# Variants of a Minibinder for a PaaI Family Thioesterase

Target: PaaI family thioesterase, from Paracoccaceae bacterium: MEQGAGSVYSHNKEVPEMTGLEIIQGMQKGQFPPPPIAELLNFSLQSVTKGRVVFKGTPTWKCTNPMGTVHGGWYGTILDSTMACSVITELPPGKQFTTLEFKVNLIRPIPLNFEVFAEGKVIHLGNTTAVAEANIHDSKGKVYALGTSTGVIFSPRI

Starting binder, a 66-residue minibinder: MSKEKVIAILIMQSQVVQDEEDLEDYLEPVEEVYGDEELVEQLREFYKSDEETKQKIIEKYKKYLQ

Modelled complex:
Amino acid sequence: MEQGAGSVYSHNKEVPEMTGLEIIQGMQKGQFPPPPIAELLNFSLQSVTKGRVVFKGTPTWKCTNPMGTVHGGWYGTILDSTMACSVITELPPGKQFTTLEFKVNLIRPIPLNFEVFAEGKVIHLGNTTAVAEANIHDSKGKVYALGTSTGVIFSPRI
Amino acid sequence: MSKEKVIAILIMQSQVVQDEEDLEDYLEPVEEVYGDEELVEQLREFYKSDEETKQKIIEKYKKYLQ
């Protein structure tokens, strides 16, 4: 099993035959390494279904700025990952998704060490483009942020 | 991470809160994480204090943010 700097796609000959859903489920189940950014920022896959992905995350002190707030980039990264993975779960074998644009609205501050959930879903799935949305919420349903994303569906050369 | 560093970070985080309704909305998850009523009351007292008192409290805890 390879754990190098290369992507899952380039080091796993089974991946080109797998659907996007199977790939994301494989990451959730530990069959593939999670994206390194998720490990760095302390978030992970909680649930995966076609067109809908939930990450859970807990911002630690390293995710704060000098003023003590959770960095806007933490919100953005978990939302971006959640939306991209949601689109990927809709894709047939051999297709990938890359983000062209996403927007984040920060609504409530997430306290240090407080666990939240980023839930994404596909809004539009075309032949070449996809649109997804996501939110960050807690277990009681309070919303901390919203995101939207548009990107391109393509066939990577492997 | 020391208790003082946690308090310092939470004091700084609480400063983004705009009014008393939003304060209680912020403090609810803080209580859930830390289970510490004295901490929550300390943050409430910070929020309600005048600007001079707030500045003194910030200066007291600023050293833990290094």

Every structure and every binding outcome below is computed; nobody has made these binders or measured their binding.

## M12L/V30Y

Is binding better after M12L/V30Y, or not? The parent sequence here is the starting binder. M12 lies in its helix 1 and V30 in its helix 2.

Prediction: Not. It's worse, by the model's estimate, so the parent sequence stays as it is. Neither the parent sequence nor the variant settles into a pose that can be trusted, so there are no contacts to compare. L12 is a modest hydrophobic swap, while Y30 adds bulk, an aromatic ring and a hydroxyl. Which of them matters, and why, stays open.

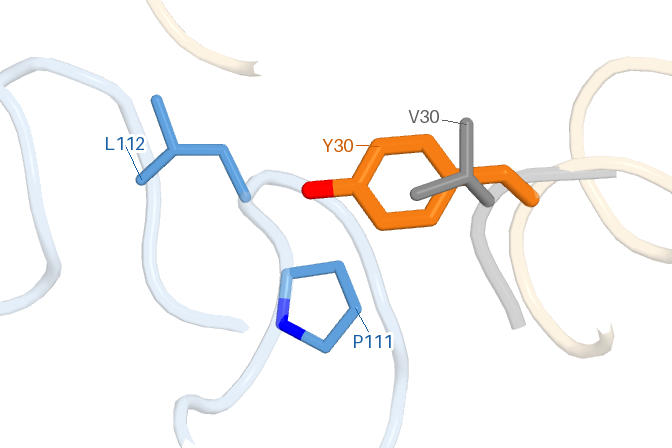
Close-up of V30Y near target P111 and L112, with the old side chain in gray, the new one in orange and the target's residues in blue. Dashes in these pictures mark polar contacts in a single prediction; the text follows the consensus of the predictions, so the two can differ.

## K5R/V6D

Is the K5R/V6D variant worse at binding than the parent sequence? Both positions are in the binder's helix 1. One mutation keeps a positive charge; the other replaces a hydrophobic side chain with an acidic one.

Prediction: No, it's better, and both mutations carry forward. The parent sequence has no dependable pose, but the variant does: the binder's R5 lies against the target's W61, and its D6 sits against the target's L112. Arginine's long side chain plausibly suits the broad face of a tryptophan. With no earlier contacts to compare, the gain can't be divided between the two mutations.

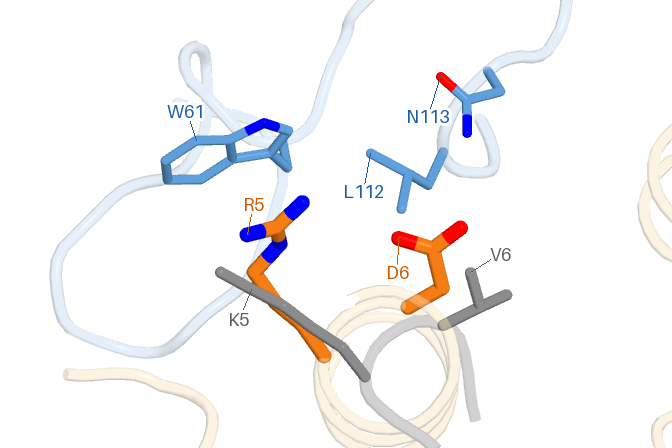
Close-up of V6D and K5R with target W61, L112 and N113.

## E28R/Y34I

Is the E28R/Y34I variant a stronger binder than the parent sequence? Both residues are in the binder's helix 2. In the parent sequence, E28 forms salt bridges with the target's K140 and K142, and Y34 hydrogen-bonds to the target's N113.

Prediction: No, far weaker. The parent sequence is kept. The variant loses its well-defined pose, so its new contacts can't be read. A likely factor is charge: R28 would bring a positive side chain towards two positive lysines. I34 also can't form a side-chain hydrogen bond, and the two changes are not separated here.

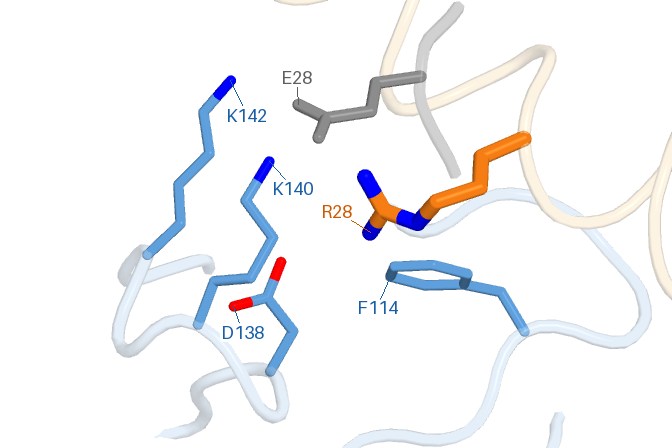
Close-up of E28R with target F114, D138, K140 and K142.

## E28D/Y34E

Suppose E28D/Y34E were introduced into the binder. What would happen to its binding? This time position 28 stays acidic but becomes shorter, and the tyrosine at position 34 gives way to a glutamate.

Prediction: It would probably weaken a great deal, so neither mutation is kept. Again the model finds no reliable pose. D28 has the right charge for the target's K140 and K142, but its shorter side chain may not serve as well. E34 gives up the tyrosine's aromatic ring beside the target's N113. Either change, or both, could be responsible.

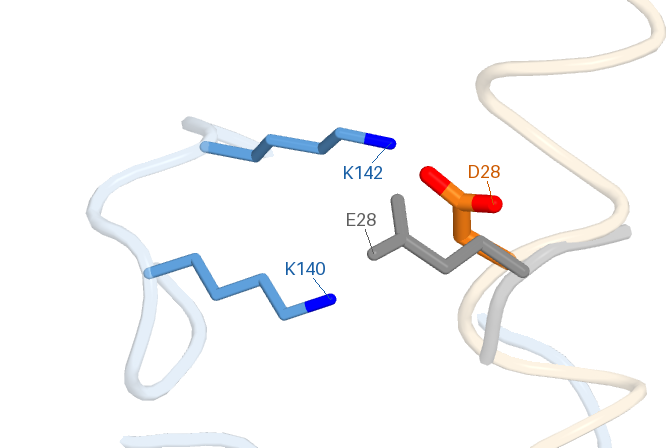
Close-up of E28D with target K140 and K142.

## S14T/D22E

Would the S14T/D22E variant be preferred over the parent sequence for engaging the target? S14 is in the binder's helix 1 and D22 in its helix 2. Both mutations are conservative, each adding one carbon to the side chain.

Prediction: Yes, it is expected to bind better, and T14 and E22 join the parent sequence. Neither position holds a lasting contact with the target, before or after. The interface therefore doesn't explain the gain. An effect on the binder's own fold is possible, but nothing here shows it.

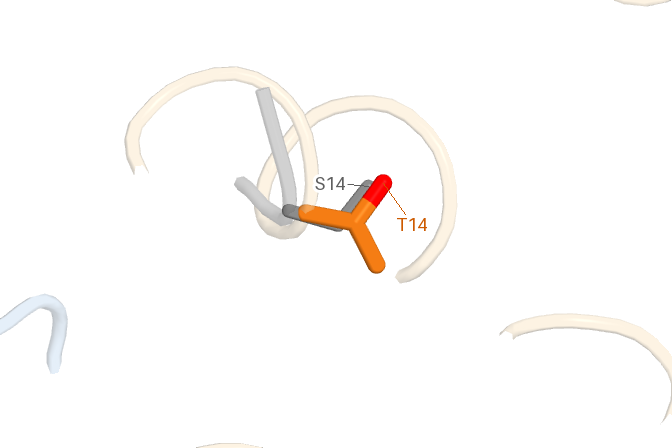
Close-up of S14T, with no target residue close enough to be drawn.

## R5A/D25E

I'm tempted to drop R5A/D25E from the panel. Would that mean missing a better binder? In the parent sequence, the binder's R5 lies on the target's W61. Its D25, in helix 2, forms salt bridges with the target's R108 and K142, rests against K142, and hydrogen-bonds to K142 through its own backbone.

Prediction: No, drop it; modelled binding declines sharply. The parent sequence is unchanged. A5 no longer reaches W61, probably because its side chain is so short. E25 keeps the salt bridge with R108 and the backbone hydrogen bond, but loses the salt bridge and the packing with K142. Both positions give something up, so the blame is shared.

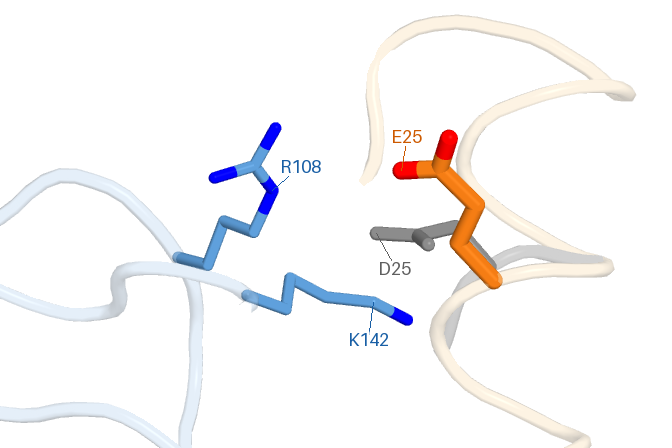
Close-up of D25E with target R108 and K142.

## R5M/Y26F

Is binding better after R5M/Y26F, or not? M5 is long but uncharged. F26, in the binder's helix 2, is tyrosine without its hydroxyl.

Prediction: Not. It's expected to be worse, and R5 and Y26 remain. Yet the listed contacts survive: M5 still covers the target's W61, and F26 still lies on the target's P109 and P111. The contacts alone don't explain the decline. The variant does lose a positive charge and a hydroxyl, and either might count.

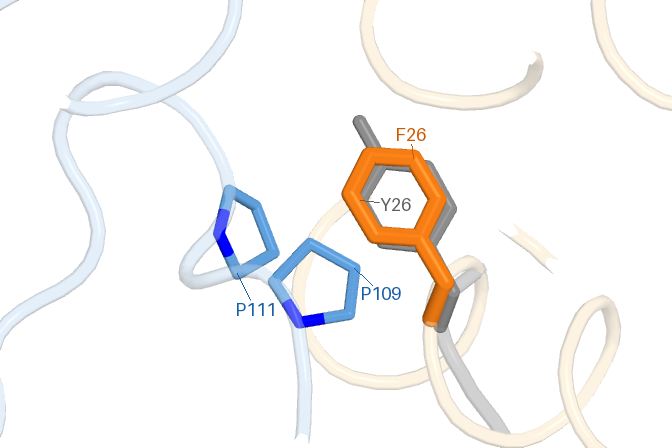
Close-up of Y26F with target P109 and P111.

## R5Y/M12I

Is the R5Y/M12I variant worse at binding than the parent sequence? Both mutations are in the binder's helix 1, where M12 packs against the target's M67.

Prediction: Yes, much worse, so the parent sequence holds. That is surprising from the contacts. Y5 still packs on the target's W61 and adds hydrogen bonds to W61's backbone and to T64. I12 keeps its place on M67. M1 gains contact with W61, and Y34 gains a hydrogen bond to the backbone of L112. The one listed loss is I9's packing on W61, which seems too little to account for so large a drop.

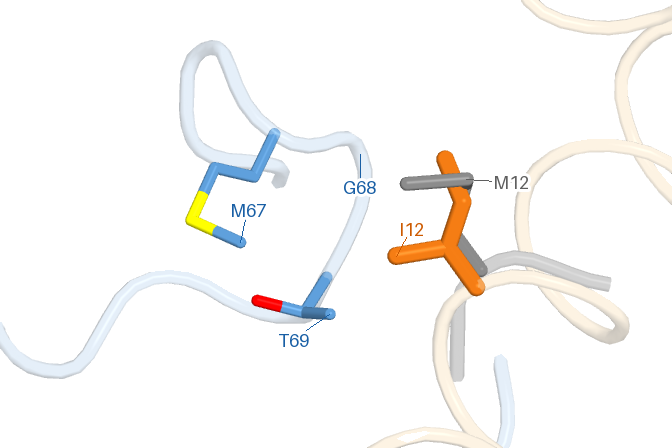
Close-up of M12I with target M67, G68 and T69.

## P29L/V33I

Is the P29L/V33I variant a stronger binder than the parent sequence? In the binder's helix 2, P29 packs on the target's P111 and F114, while V33 packs on N113 and F114. Both replacements are larger and still hydrophobic.

Prediction: No, far weaker. P29 and V33 stay. The variant has no trustworthy pose, so its contacts can't be compared. Since hydrophobic character is retained, the extra bulk is a reasonable suspect, though the result doesn't say at which position.

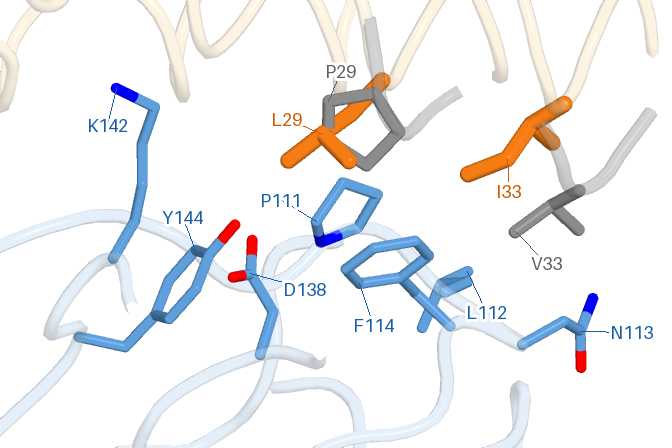
Close-up of P29L and V33I with target P111, L112, N113, F114, D138, K142 and Y144.

## R5F/P29M

Suppose R5F/P29M were introduced into the binder. What would happen to its binding? One mutation puts an uncharged aromatic ring where R5 meets the target's W61; the other puts a flexible side chain where P29 meets P111 and F114.

Prediction: It would likely weaken severely, and the parent sequence is retained. The pose becomes unreliable once more. F5 gives up arginine's charge, and M29 gives up proline's compact, rigid shape. Both are plausible causes, and this pairing can't tell them apart.

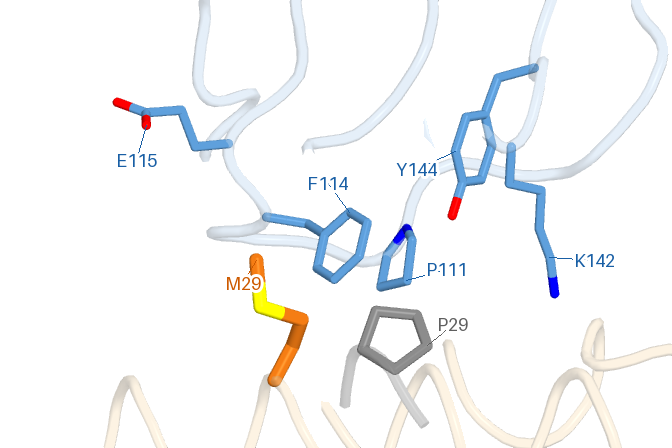
Close-up of P29M with target P111, F114, E115, K142 and Y144.

## V17L/E31L

Would the V17L/E31L variant be preferred over the parent sequence for engaging the target? V17 sits in a loop of the binder and only grazes the target's P109. E31, in helix 2, has no lasting contact with the target.

Prediction: Yes, it binds better in the model, and both leucines carry forward. L17 now packs properly on P109, as a slightly larger hydrophobic side chain might. L31 still makes no steady contact, so any contribution from it is not visible at the interface.

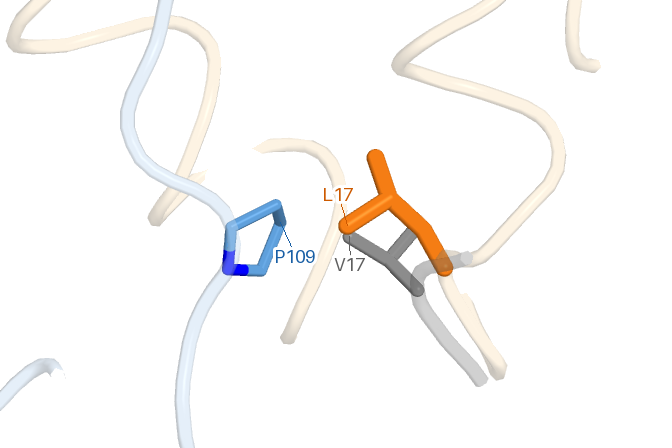
Close-up of V17L with target P109.

## Y26W/V33A/E51P

I'm tempted to drop Y26W/V33A/E51P from the panel. Would that mean missing a better binder? Y26 packs on the target's P111 and V33 on its N113 and F114. E51, in the binder's helix 4, is away from the target.

Prediction: Yes, keep it; it is predicted to bind better, and all three mutations enter the parent sequence. W26 covers both P109 and P111, which fits its larger aromatic surface. A33 keeps F114 but releases N113, which Y34 now packs against. E32 gains contact with F114. There are costs: Q13 loses a hydrogen bond to the backbone of I110, and L17 leaves P109. P51 still touches nothing on the target. The three effects can't be separated.

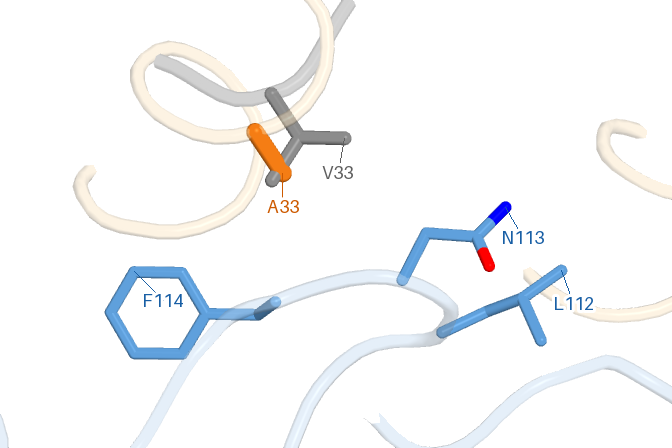
Close-up of V33A with target L112, N113 and F114.

## Q13L/L65F

Is binding better after Q13L/L65F, or not? In the binder's helix 1, Q13 hydrogen-bonds to the backbone of the target's G68 and L112 and packs on P111. L65, in helix 4, has no steady contact.

Prediction: Not. It's much worse by computation, and the parent sequence stands. The variant has no dependable pose. L13 is similar in size to glutamine but can't make side-chain hydrogen bonds, which probably matters here. A part played by F65 can't be excluded.

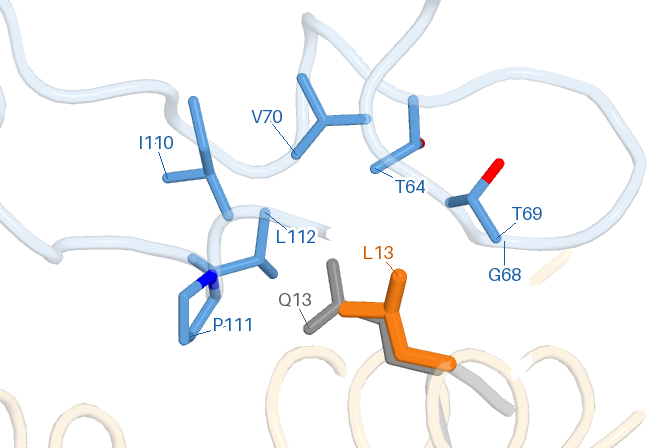
Close-up of Q13L with target T64, G68, T69, V70, I110, P111 and L112.

## R5K/D6V/W26Y

Is the R5K/D6V/W26Y variant worse at binding than the parent sequence? It puts the starting binder's residues back at three positions: 5 and 6 in helix 1, and 26 in helix 2.

Prediction: Yes, far worse, and none of the three is adopted. K5 still packs on the target's W61. V6 only skims L112 and loses D6's hydrogen bond to N113, as expected of a nonpolar side chain. Y26 keeps P111 but lets go of P109. Elsewhere, M1, L17 and Y34 pick up contacts, but Y34 stops packing on N113. The losses at 6 and 26 arrive together, so neither can be singled out.

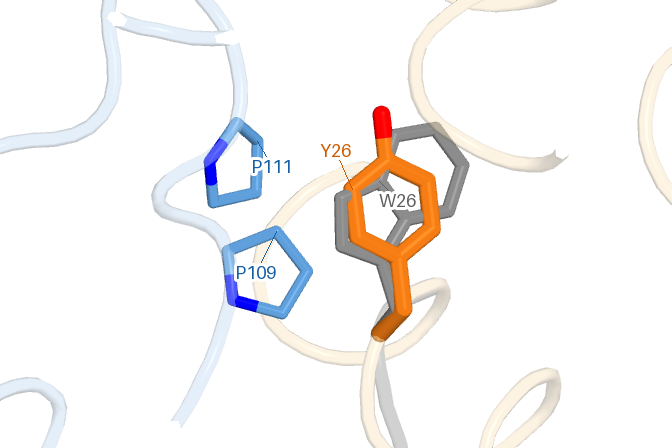
Close-up of W26Y with target P109 and P111.

## W26I/L65H

Is the W26I/L65H variant a stronger binder than the parent sequence? The first mutation swaps a large aromatic side chain for a smaller aliphatic one; the second puts a polar ring in helix 4.

Prediction: No, much weaker, so W26 and L65 remain. I26 still packs on the target's P109 and P111, and H65 just reaches G68. The losses lie nearby: V16 leaves P109, and D25 loses its salt bridge with R108 and its packing on K142. Isoleucine's smaller surface may support this region less well, but L65H is also present.

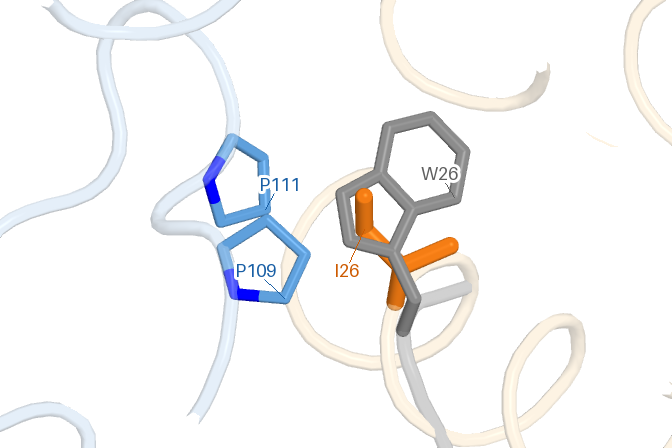
Close-up of W26I with target P109 and P111.

## R5T/D25E

Suppose R5T/D25E were introduced into the binder. What would happen to its binding? T5 is short and uncharged; E25 keeps the acid on a longer side chain.

Prediction: It would probably weaken, and the parent sequence is kept. T5 loses the target's W61, although M1 moves onto it. E25 retains its salt bridge with R108, its backbone hydrogen bond to K142 and its packing there, but not the salt bridge with K142. E28 also loses its salt bridge with K140. Fewer charge pairs may be part of the reason, alongside the loss of R5.

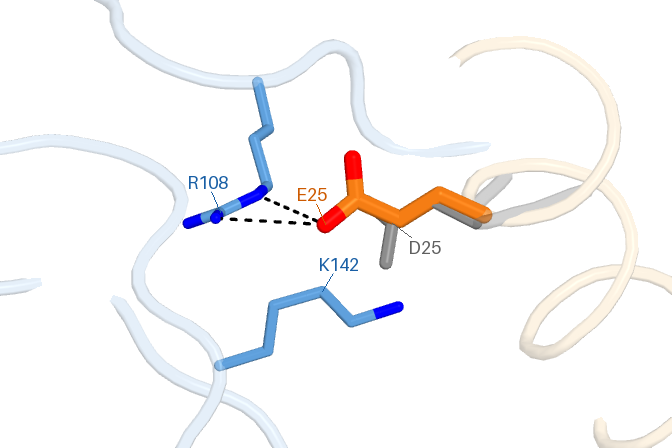
Close-up of D25E with target R108 and K142.

## D6A/W26Y

Would the D6A/W26Y variant be preferred over the parent sequence for engaging the target? D6 packs on the target's L112 and hydrogen-bonds to N113; W26 covers P109 and P111.

Prediction: No, the parent sequence is expected to bind far better, and it stays. A6 has only a faint contact with L112 and can't replace the side-chain hydrogen bond to N113. Y26 holds P111 but not P109, and Y34 no longer packs on N113. M1 and Q13 gain contacts that evidently don't compensate. The two mutations share the result.

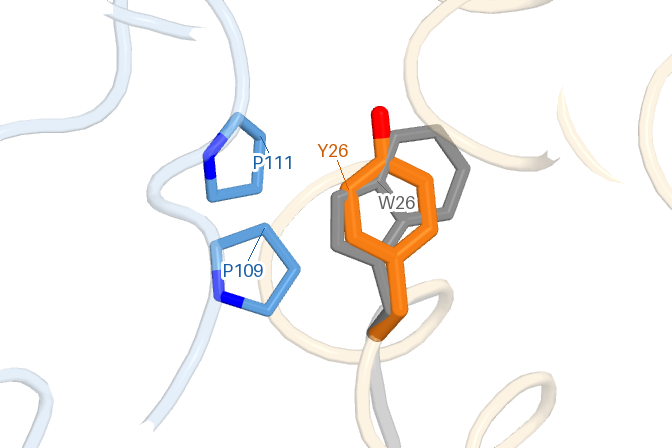
Close-up of W26Y with target P109 and P111.

## L10Y/M12F/P29M

I'm tempted to drop L10Y/M12F/P29M from the panel. Would that mean missing a better binder? L10 packs on the target's L112, M12 lightly touches M67 and G68, and P29 packs on P111 and F114.

Prediction: No, drop it; modelled binding falls steeply, and the parent sequence is unchanged. Locally, the new side chains do well: Y10 adds a hydrogen bond to L112's backbone, F12 packs on M67, and M29 reaches Y144 as well as P111 and F114. But D6 loses its hydrogen bond to N113, and D25 loses its salt bridge with R108 and its backbone hydrogen bond to K142. The added bulk may disturb these polar contacts.

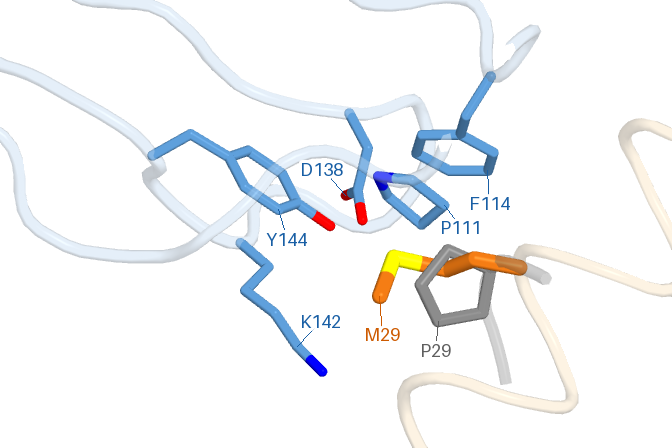
Close-up of P29M with target P111, F114, D138, K142 and Y144.

## The best design and what this target wants

The best design is the Y26W/V33A/E51P variant, which also carries K5R/V6D, S14T/D22E and V17L/E31L. It is predicted to bind far better than the starting binder.

Final binder: MSKERDIAILIMQTQVLQDEEELEDWLEPVLEAYGDEELVEQLREFYKSDPETKQKIIEKYKKYLQ

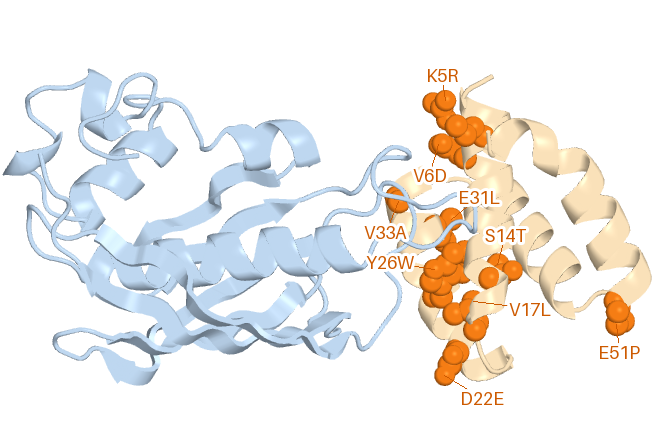
The whole final complex, with the target in pale blue, the binder in pale orange and the side chains that differ from the start as orange spheres.

The predictions favor a binder that joins hydrophobic packing to well-placed charge. Helices 1 and 2 carry the interface. Mutations were always tested in groups, so each lesson below is provisional.

At position 5, arginine on the target's W61 is favored. Variants with A, M, Y, F, K or T there all do worse, even when packing on W61 survives, so that contact isn't the whole story. At position 6, an acid that can reach the target's N113 looks better than V or A. Q13 is worth keeping for its hydrogen bonds to the target's backbone.

In helix 2, the target's R108, K140 and K142 call for acids. D25 and E28 fit as they are: exchanging D for E at 25, or E for D at 28, accompanies a decline, as does reversing the charge at 28. Position 26 favors a broad aromatic side chain over the target's P109 and P111, with W ahead of Y in the groups tested. P29 suits P111 and F114 better than L or M does, and a small residue at 33 is compatible with the best design. Y34, beside N113, is best left alone.

What to avoid is extra bulk at 29, positive charge facing the lysines, and trading polar contacts for hydrophobic ones. A new contact is no guarantee either: several variants gain some and are still predicted to bind much worse. Finally, T14, E22, L31 and P51 arrive with improvements without steadily touching the target, so their role remains unexplained.